# A nanobody at the cysteine loop of a thioredoxin family protein

A cysteine in a loop just ahead of a helix, the first of a closely spaced pair typical of thioredoxins, marked the site in this case. The target was a thioredoxin family protein from Bacillales, possibly a single domain of it, and the binder was a nanobody of 124 residues. All structures and binding outcomes described here were computed, and none came from an assay.

Target sequence: MNEWTKEQFLKRLEKGDSGTLYLYTPLCGTCKVAGKMVEVLHEMFPKLSMGKADVNYLPDLAGKFQIESVPCLLLFKNGEVIEKIYAFYSVPFLYEKLTSL

Starting nanobody: QVQLVESGGGLVQPGGSLRLSCAASGFTFSEYIMNWVRQPPGKGLEWVSGIAPDGTIAVYADSVEGRFTIIRDNDKKMVYLQMTSLKTEDTAVYYCAKDGGFRLRGLEYGFDHEGQGTQVTVSS

Residues are numbered sequentially along each chain, without an antibody numbering scheme. Each trial began from the current lead, the best design up to that point, and replacements were carried forward only where stated.

## The third binding loop beside target L27

The first trial examined Y109N in CDR3, the nanobody's third binding loop, and the prediction was essentially unchanged binding. The tyrosine had rested against target L27, whereas asparagine found no steady partner. That contact apparently mattered little in the starting design, which remained the current lead.

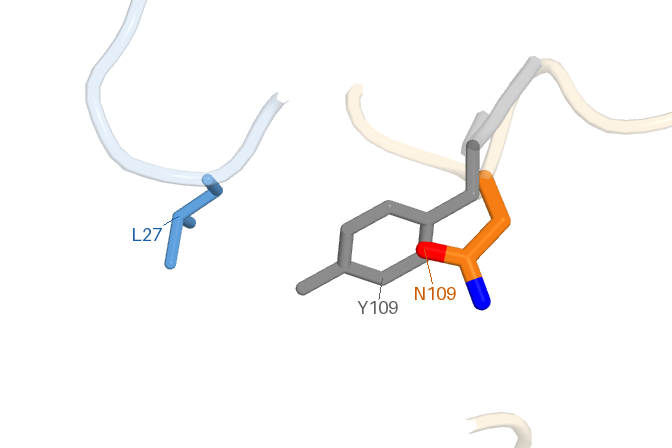
Y109N beside target L27, with the old side chain in gray, the new one in orange and the target in blue. The close-ups each come from a single predicted structure, whose polar contacts are dashed; the discussion ignores those that don't recur across predictions.

## The second binding loop and its neighboring strands

The binder with G55P, in CDR2, was predicted to be stronger than the current lead and took its place. Neither residue made steady contact with the target, but binder P53 now reached target S90, and binder Y109 formed a hydrogen bond to the backbone of target G29. Proline restricts the backbone, so it may have helped by settling the loop.

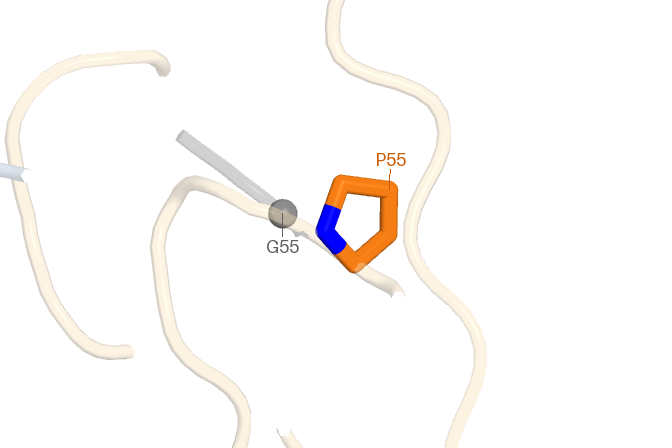
G55P, with no target residue near enough to be drawn.

The G50V variant was expected to bind far more weakly than the current lead. The glycine, on the strand entering CDR2, had only grazed target V33, and with valine no reliable binding arrangement emerged. The target helix probably lay too close to admit a branched side chain.

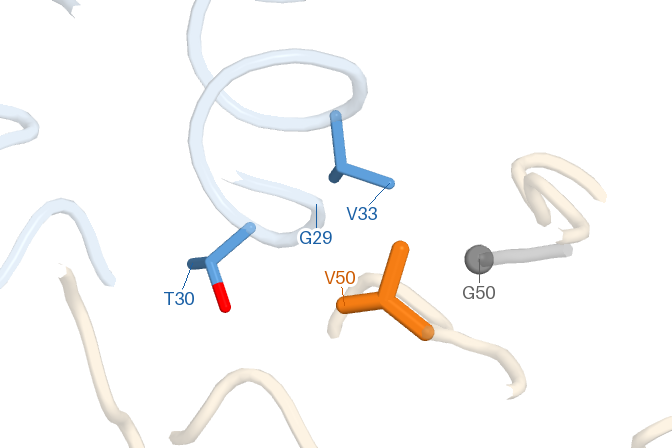
G50V with target G29, T30 and V33.

The next trial tested G50I, and the prediction was greatly reduced binding. Again the complex could not be modelled with confidence. Although isoleucine would ordinarily suit a nonpolar neighbor such as target V33, space seemed to be the overriding constraint.

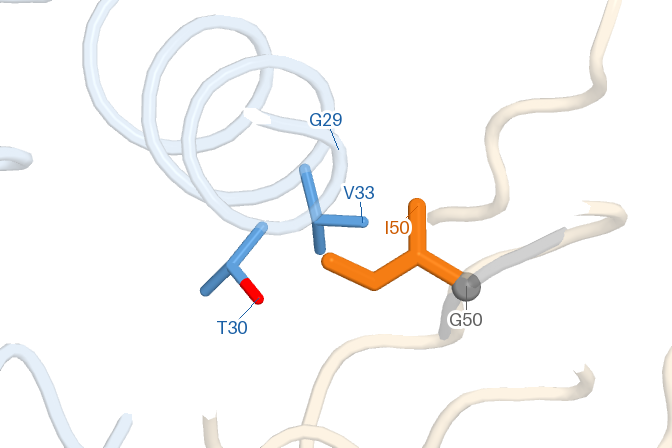
G50I laid onto the earlier design's pose, with target G29, T30 and V33.

With I57S+V59Y, the binder was modelled as much weaker than the current lead. I57 had lain against target K36 and M37, while serine merely brushed target V91. At binder position 59, tyrosine kept the valine's contacts with target V33 and K36 but exchanged K32 for M37. Both contacts gained with G55P disappeared. The pair seemingly disturbed the fit along the helix, though neither replacement could be blamed individually.

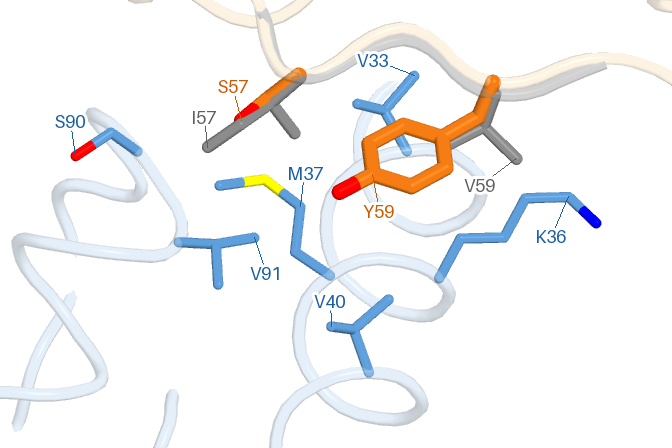
I57S+V59Y, with the old binder laid onto the new pose, near target V33, K36, M37, V40, S90 and V91.

Far weaker binding than the current lead's was expected of I33L+P53Y. Binder I33, at the end of CDR1, had spanned target T30, V33, A34 and M37, but leucine reached only V33. In CDR2, tyrosine kept the proline's contact with target S90 and lost Y89. Leucine matches isoleucine in size, so its narrower reach suggested a role for shape, although the tyrosine could also have displaced it.

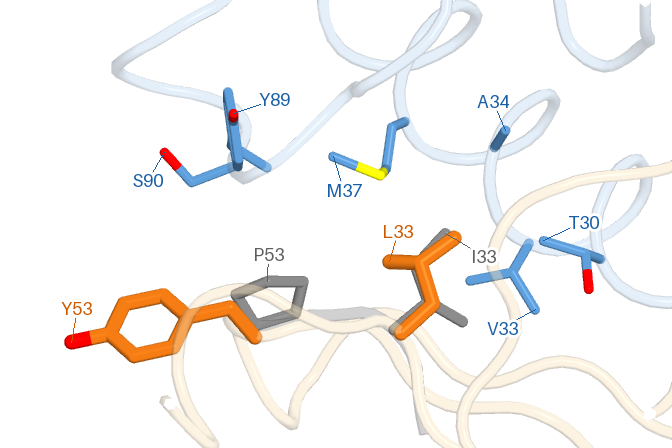
I33L+P53Y with target T30, V33, A34, M37, Y89 and S90.

## The third binding loop between target C28 and E68

For L104D, in CDR3, the prediction was reduced binding. Leucine had nestled against target V55, I67 and E68, with a main-chain hydrogen bond to the backbone of E68. Aspartate held none of these contacts, and the nanobody shifted. Binder F111 gained target G29, but the backbone bond between binder F102 and target V70 was lost, as were both gains from G55P. A short, charged side chain probably suited this largely nonpolar patch poorly.

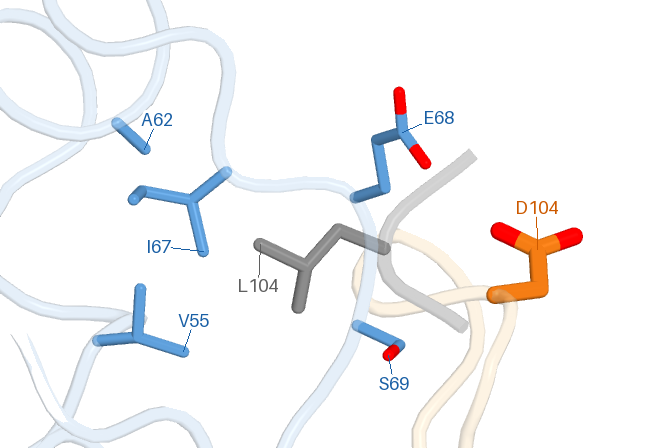
L104D with target V55, A62, I67, E68 and S69.

The binder carrying F102Y was computed to be stronger and became the current lead. Tyrosine preserved both the packing and the backbone hydrogen bond with target V70, and it also lay against target L27 and C28. The slightly longer aromatic side chain appeared to bridge the two target loops more fully.

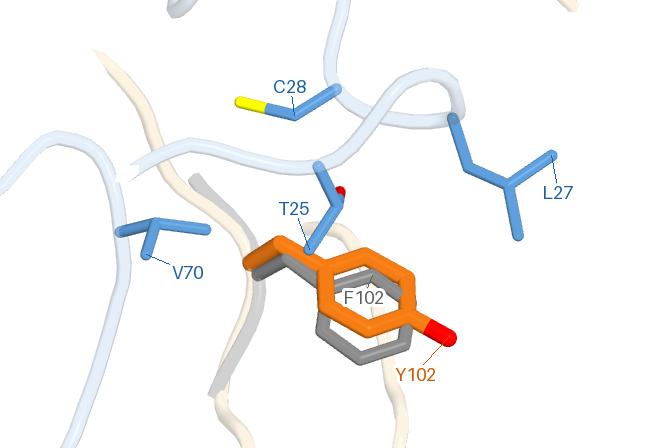
F102Y with target T25, L27, C28 and V70.

The G100Y variant was expected to hold the target more weakly than the current lead. Glycine had only skimmed target T30 and P71. The tyrosine's backbone formed a hydrogen bond to T30, and binder L104 gained target S69 and V70, but binder Y102 lost target L27. The added contacts may not have repaid the cost of fitting a side chain into this part of CDR3.

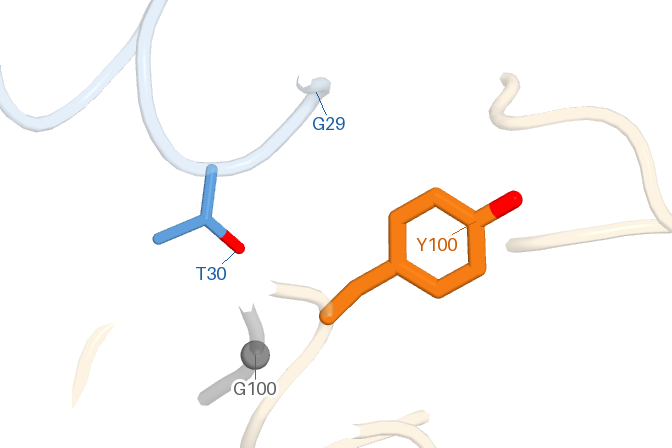
G100Y with target G29 and T30.

## The helix face from target K32 to M37

The trial of E31R+V59E returned a prediction of enhanced binding, and both replacements entered the current lead. In CDR1, glutamate had rested on target Y89, while arginine only grazed Y89 and S90. E59 kept the valine's contacts with target K32, V33 and K36 and added a salt bridge to K36.

The backbones of binder A58 and Y60 also gained hydrogen bonds to target K36 and K32, respectively. Binder W47 reached target T30, while binder I33 lost target T30 and A34, and binder Y109 lost target C28. An acid beside two lysines was a plausible source of the gain, but neither replacement was tested alone.

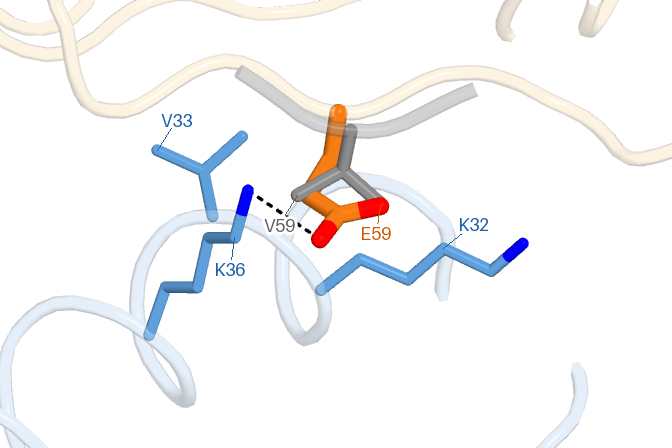
V59E with target K32, V33 and K36.

With I33W, the binder was predicted to be far weaker than the current lead. Isoleucine had sat against target V33 and M37, and the tryptophan variant could not be placed reliably on the target. Its broad, rigid ring was probably a poor match for the space against the helix.

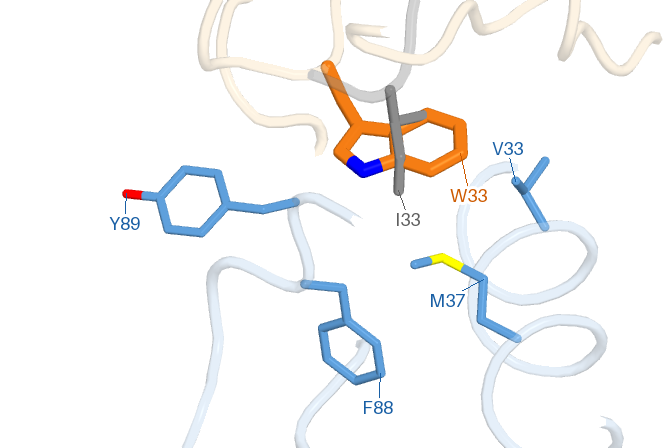
I33W with target V33, M37, F88 and Y89.

## The target loop from I67 to P71

When L104E was examined, the prediction was a large loss of binding. Leucine had by then been contacting target V55 and the stretch from I67 to V70. Glutamate barely reached V55 and E68, and the backbone hydrogen bond to E68 was gone. Binder I33 regained target T30, but binder W47 and F111 lost it, and binder Y109 lost a hydrogen bond to the backbone of target L27. As with aspartate, the patch seemed to disfavor a negative charge.

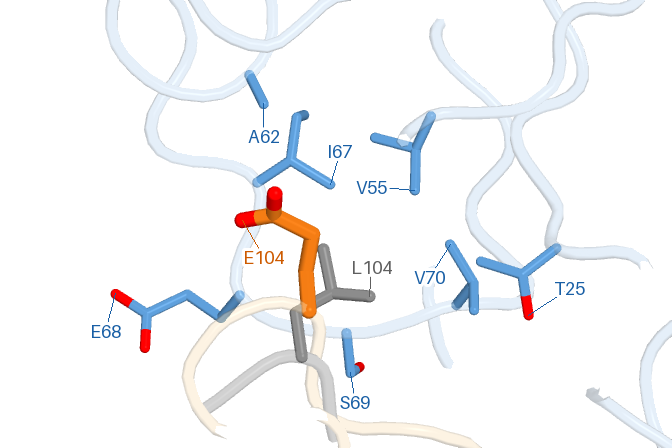
L104E with target T25, V55, A62 and I67 through V70.

The binder bearing G100Q was modelled as weaker than the current lead. Glycine had lightly touched target T30, whereas glutamine made no lasting contact. Around T30, binder I33 and D99 gained contacts as binder W47 and F111 lost them. Together with G100Y, this suggested that the loop benefited from glycine's small size or backbone freedom here.

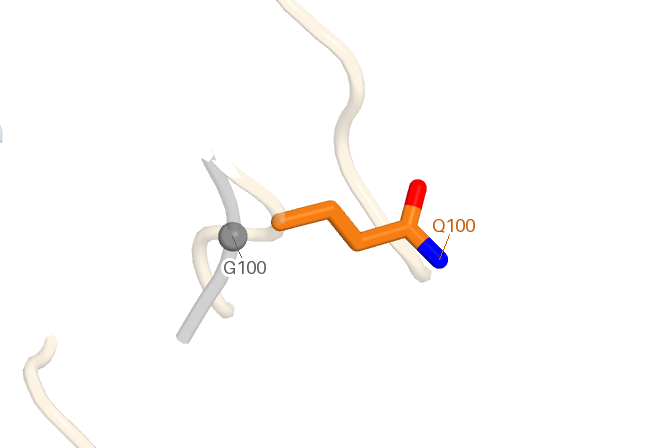
G100Q, with no target residue close enough to be shown.

The G101A+G106S variant was expected to bind more tightly, and it became the current lead. Glycine 101 had skimmed target T30, V70 and P71, and alanine touched S69, V70 and P71 just as lightly. Binder position 106 had no steady partner before or after.

Elsewhere, binder I33 recovered target T30 and A34, and binder D54 formed a hydrogen bond to the backbone of target V91. The binder gave up its E59 salt bridge, the W47 contact with target T30 and the Y109 bond to target L27. Any benefit was probably indirect, perhaps arising from a less flexible CDR3.

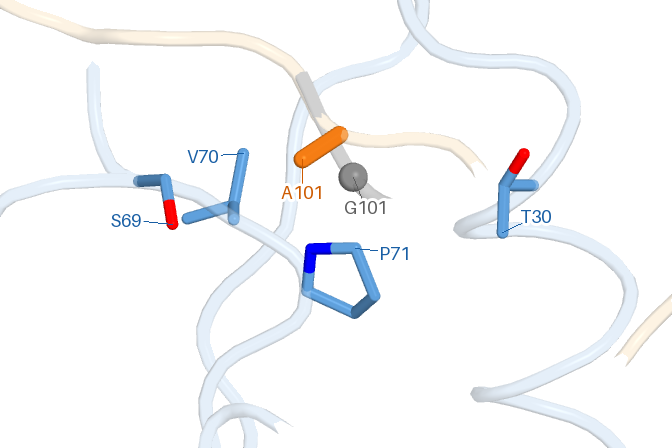
G101A with target T30, S69, V70 and P71.

## The first and third binding loops around target T30 and Y89

For R31K+A101G, the calculation pointed to reduced binding. Arginine had come to rest on target Y89, whereas lysine only brushed Y89 and S90. The restored glycine grazed target T30 in place of S69. The three contacts given up in the preceding trial returned, and the gains at binder I33 and D54 vanished. This trial alone could not separate the two replacements.

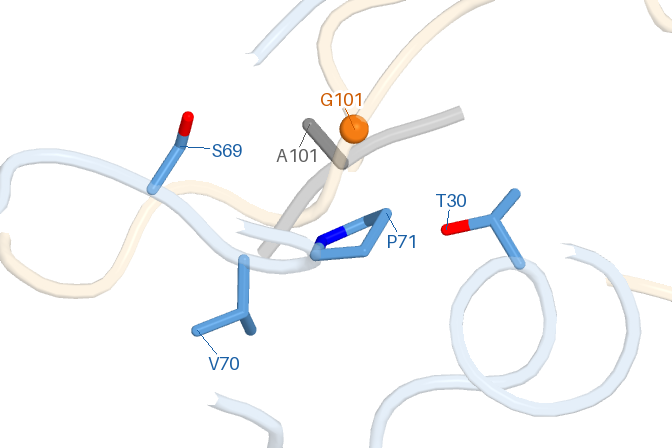
A101G, one of the paired replacements, with target T30, S69, V70 and P71.

The binder with I33S+D99Y was predicted to be much weaker than the current lead. Serine traded isoleucine's broad packing on the helix for glancing contacts with target V33, M37 and Y89. Tyrosine met target A87 but lacked the hydrogen bond from the D99 backbone to target T30. The backbone of binder G100 bonded to T30 instead, and the E59 salt bridge and W47 contact returned. However, binder D54 lost target V91, and binder Y102 lost target T25. Poorer helix packing was a likely contributor, though it was not isolated.

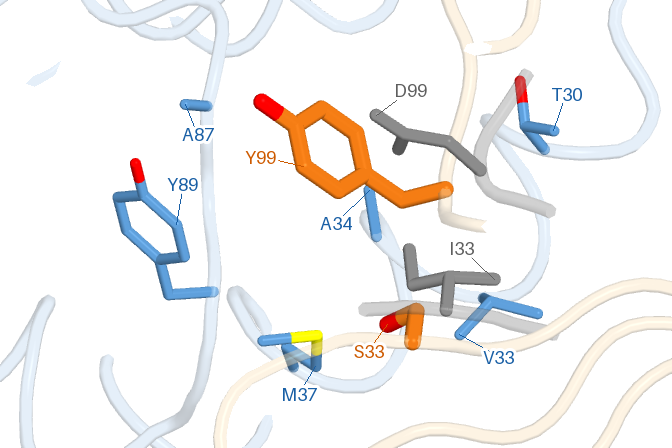
I33S+D99Y with target T30, V33, A34, M37, A87 and Y89.

Compared with the current lead, Y102V+Y109F was expected to bind more weakly. Valine retained target T25 and C28 and the backbone bond with V70, but no longer packed against L27 or V70. Phenylalanine still covered target C28, G29 and T30, without the tyrosine's hydrogen bonds to T30. The E59 salt bridge reappeared, yet the shorter reach at 102, the missing hydroxyl at 109, or both apparently outweighed it.

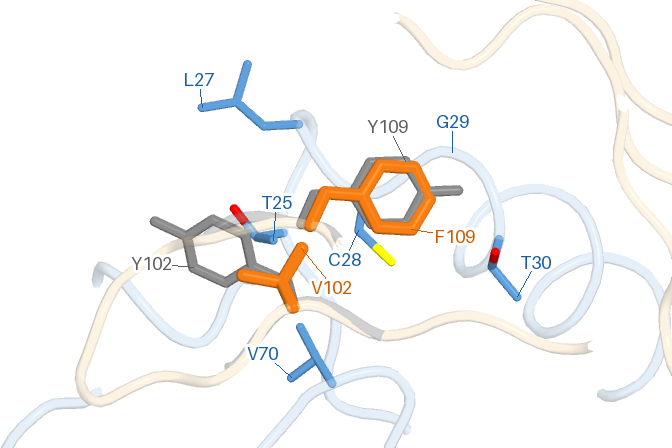
Y102V+Y109F with target T25, L27, C28, G29, T30 and V70.

A101G was then examined alone, and the prediction was reduced binding. Its light contacts again moved from target S69 to T30, and the wider interface changed just as it had with R31K+A101G, including the losses at binder I33 and D54. Because S106 stayed in place, this trial isolated a contribution from the alanine, whose methyl group probably influenced how the nanobody was seated.

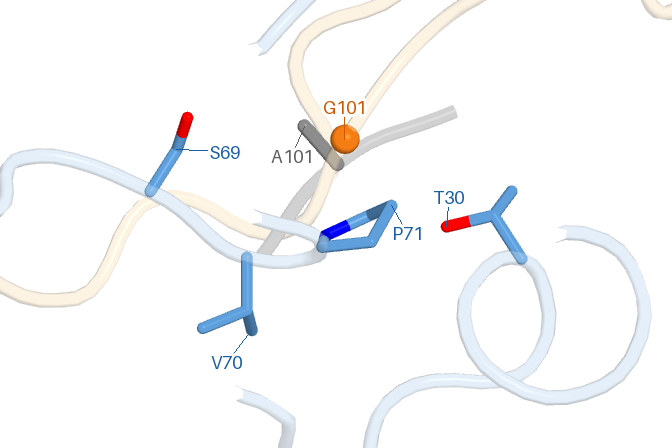
A101G alone, with target T30, S69, V70 and P71.

With A101G+Y109G, the binder was computed to be weaker than the current lead. G101 only grazed target V70 and P71, and G109 kept none of the tyrosine's packing or hydrogen bonding along target C28 to T30. Binder I33 also lost target A34, and binder D99 lost its backbone bond to T30. Since A101G was unfavorable by itself, the cost of removing the tyrosine remained uncertain.

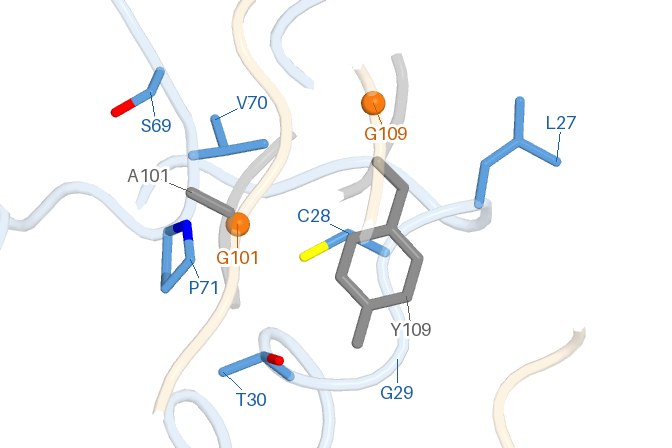
A101G+Y109G with target L27 through T30 and S69 through P71.

## The whole interface

The best design overall carried E31R+G55P+V59E+G101A+F102Y+G106S. It was predicted to bind far better than the starting nanobody, and its interface was modelled with confidence.

Final nanobody: QVQLVESGGGLVQPGGSLRLSCAASGFTFSRYIMNWVRQPPGKGLEWVSGIAPDPTIAEYADSVEGRFTIIRDNDKKMVYLQMTSLKTEDTAVYYCAKDGAYRLRSLEYGFDHEGQGTQVTVSS

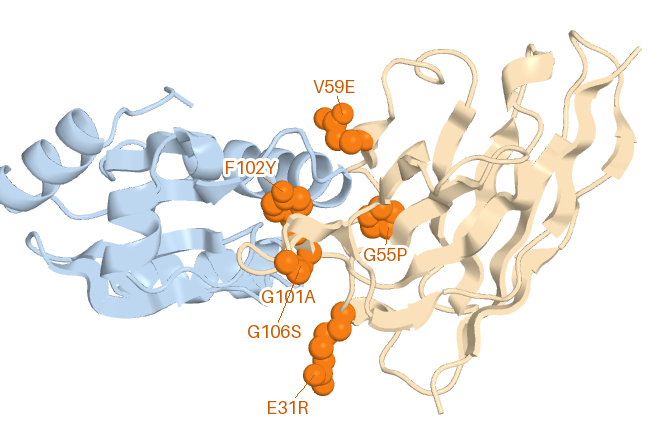
The final complex, with the target in pale blue, the binder in pale orange and the side chains that differ from the start as orange spheres.

Along the target helix, the predictions favored isoleucine at binder position 33, supported by W47, A52 and I57, with glycine leaving room at 50. Glutamate at 59, introduced together with R31, suited the face bearing target K32 and K36, although its salt bridge was absent from the best design. Binder R31, Y32, P53 and D54 covered the target loop from Y89 to V91.

In CDR3, the predictions favored tyrosine at 102, between target C28 and V70, and a nonpolar leucine at 104, against target V55 and I67. Each also paired its backbone with the target's. Binder Y109 added packing and hydrogen bonds at target T30, though its own value was never established. With little or no direct contact, proline was preferred at binder position 55, glycine at 100 and alanine at 101.

The predictions argued against branched side chains at binder position 50, large ones at 100 and acids at 104. Every variant that gave up I33, alone or in a pair, also fared far worse. The modelled target favored closely fitted nonpolar side chains and backbone hydrogen bonds, on loops shaped to present them together.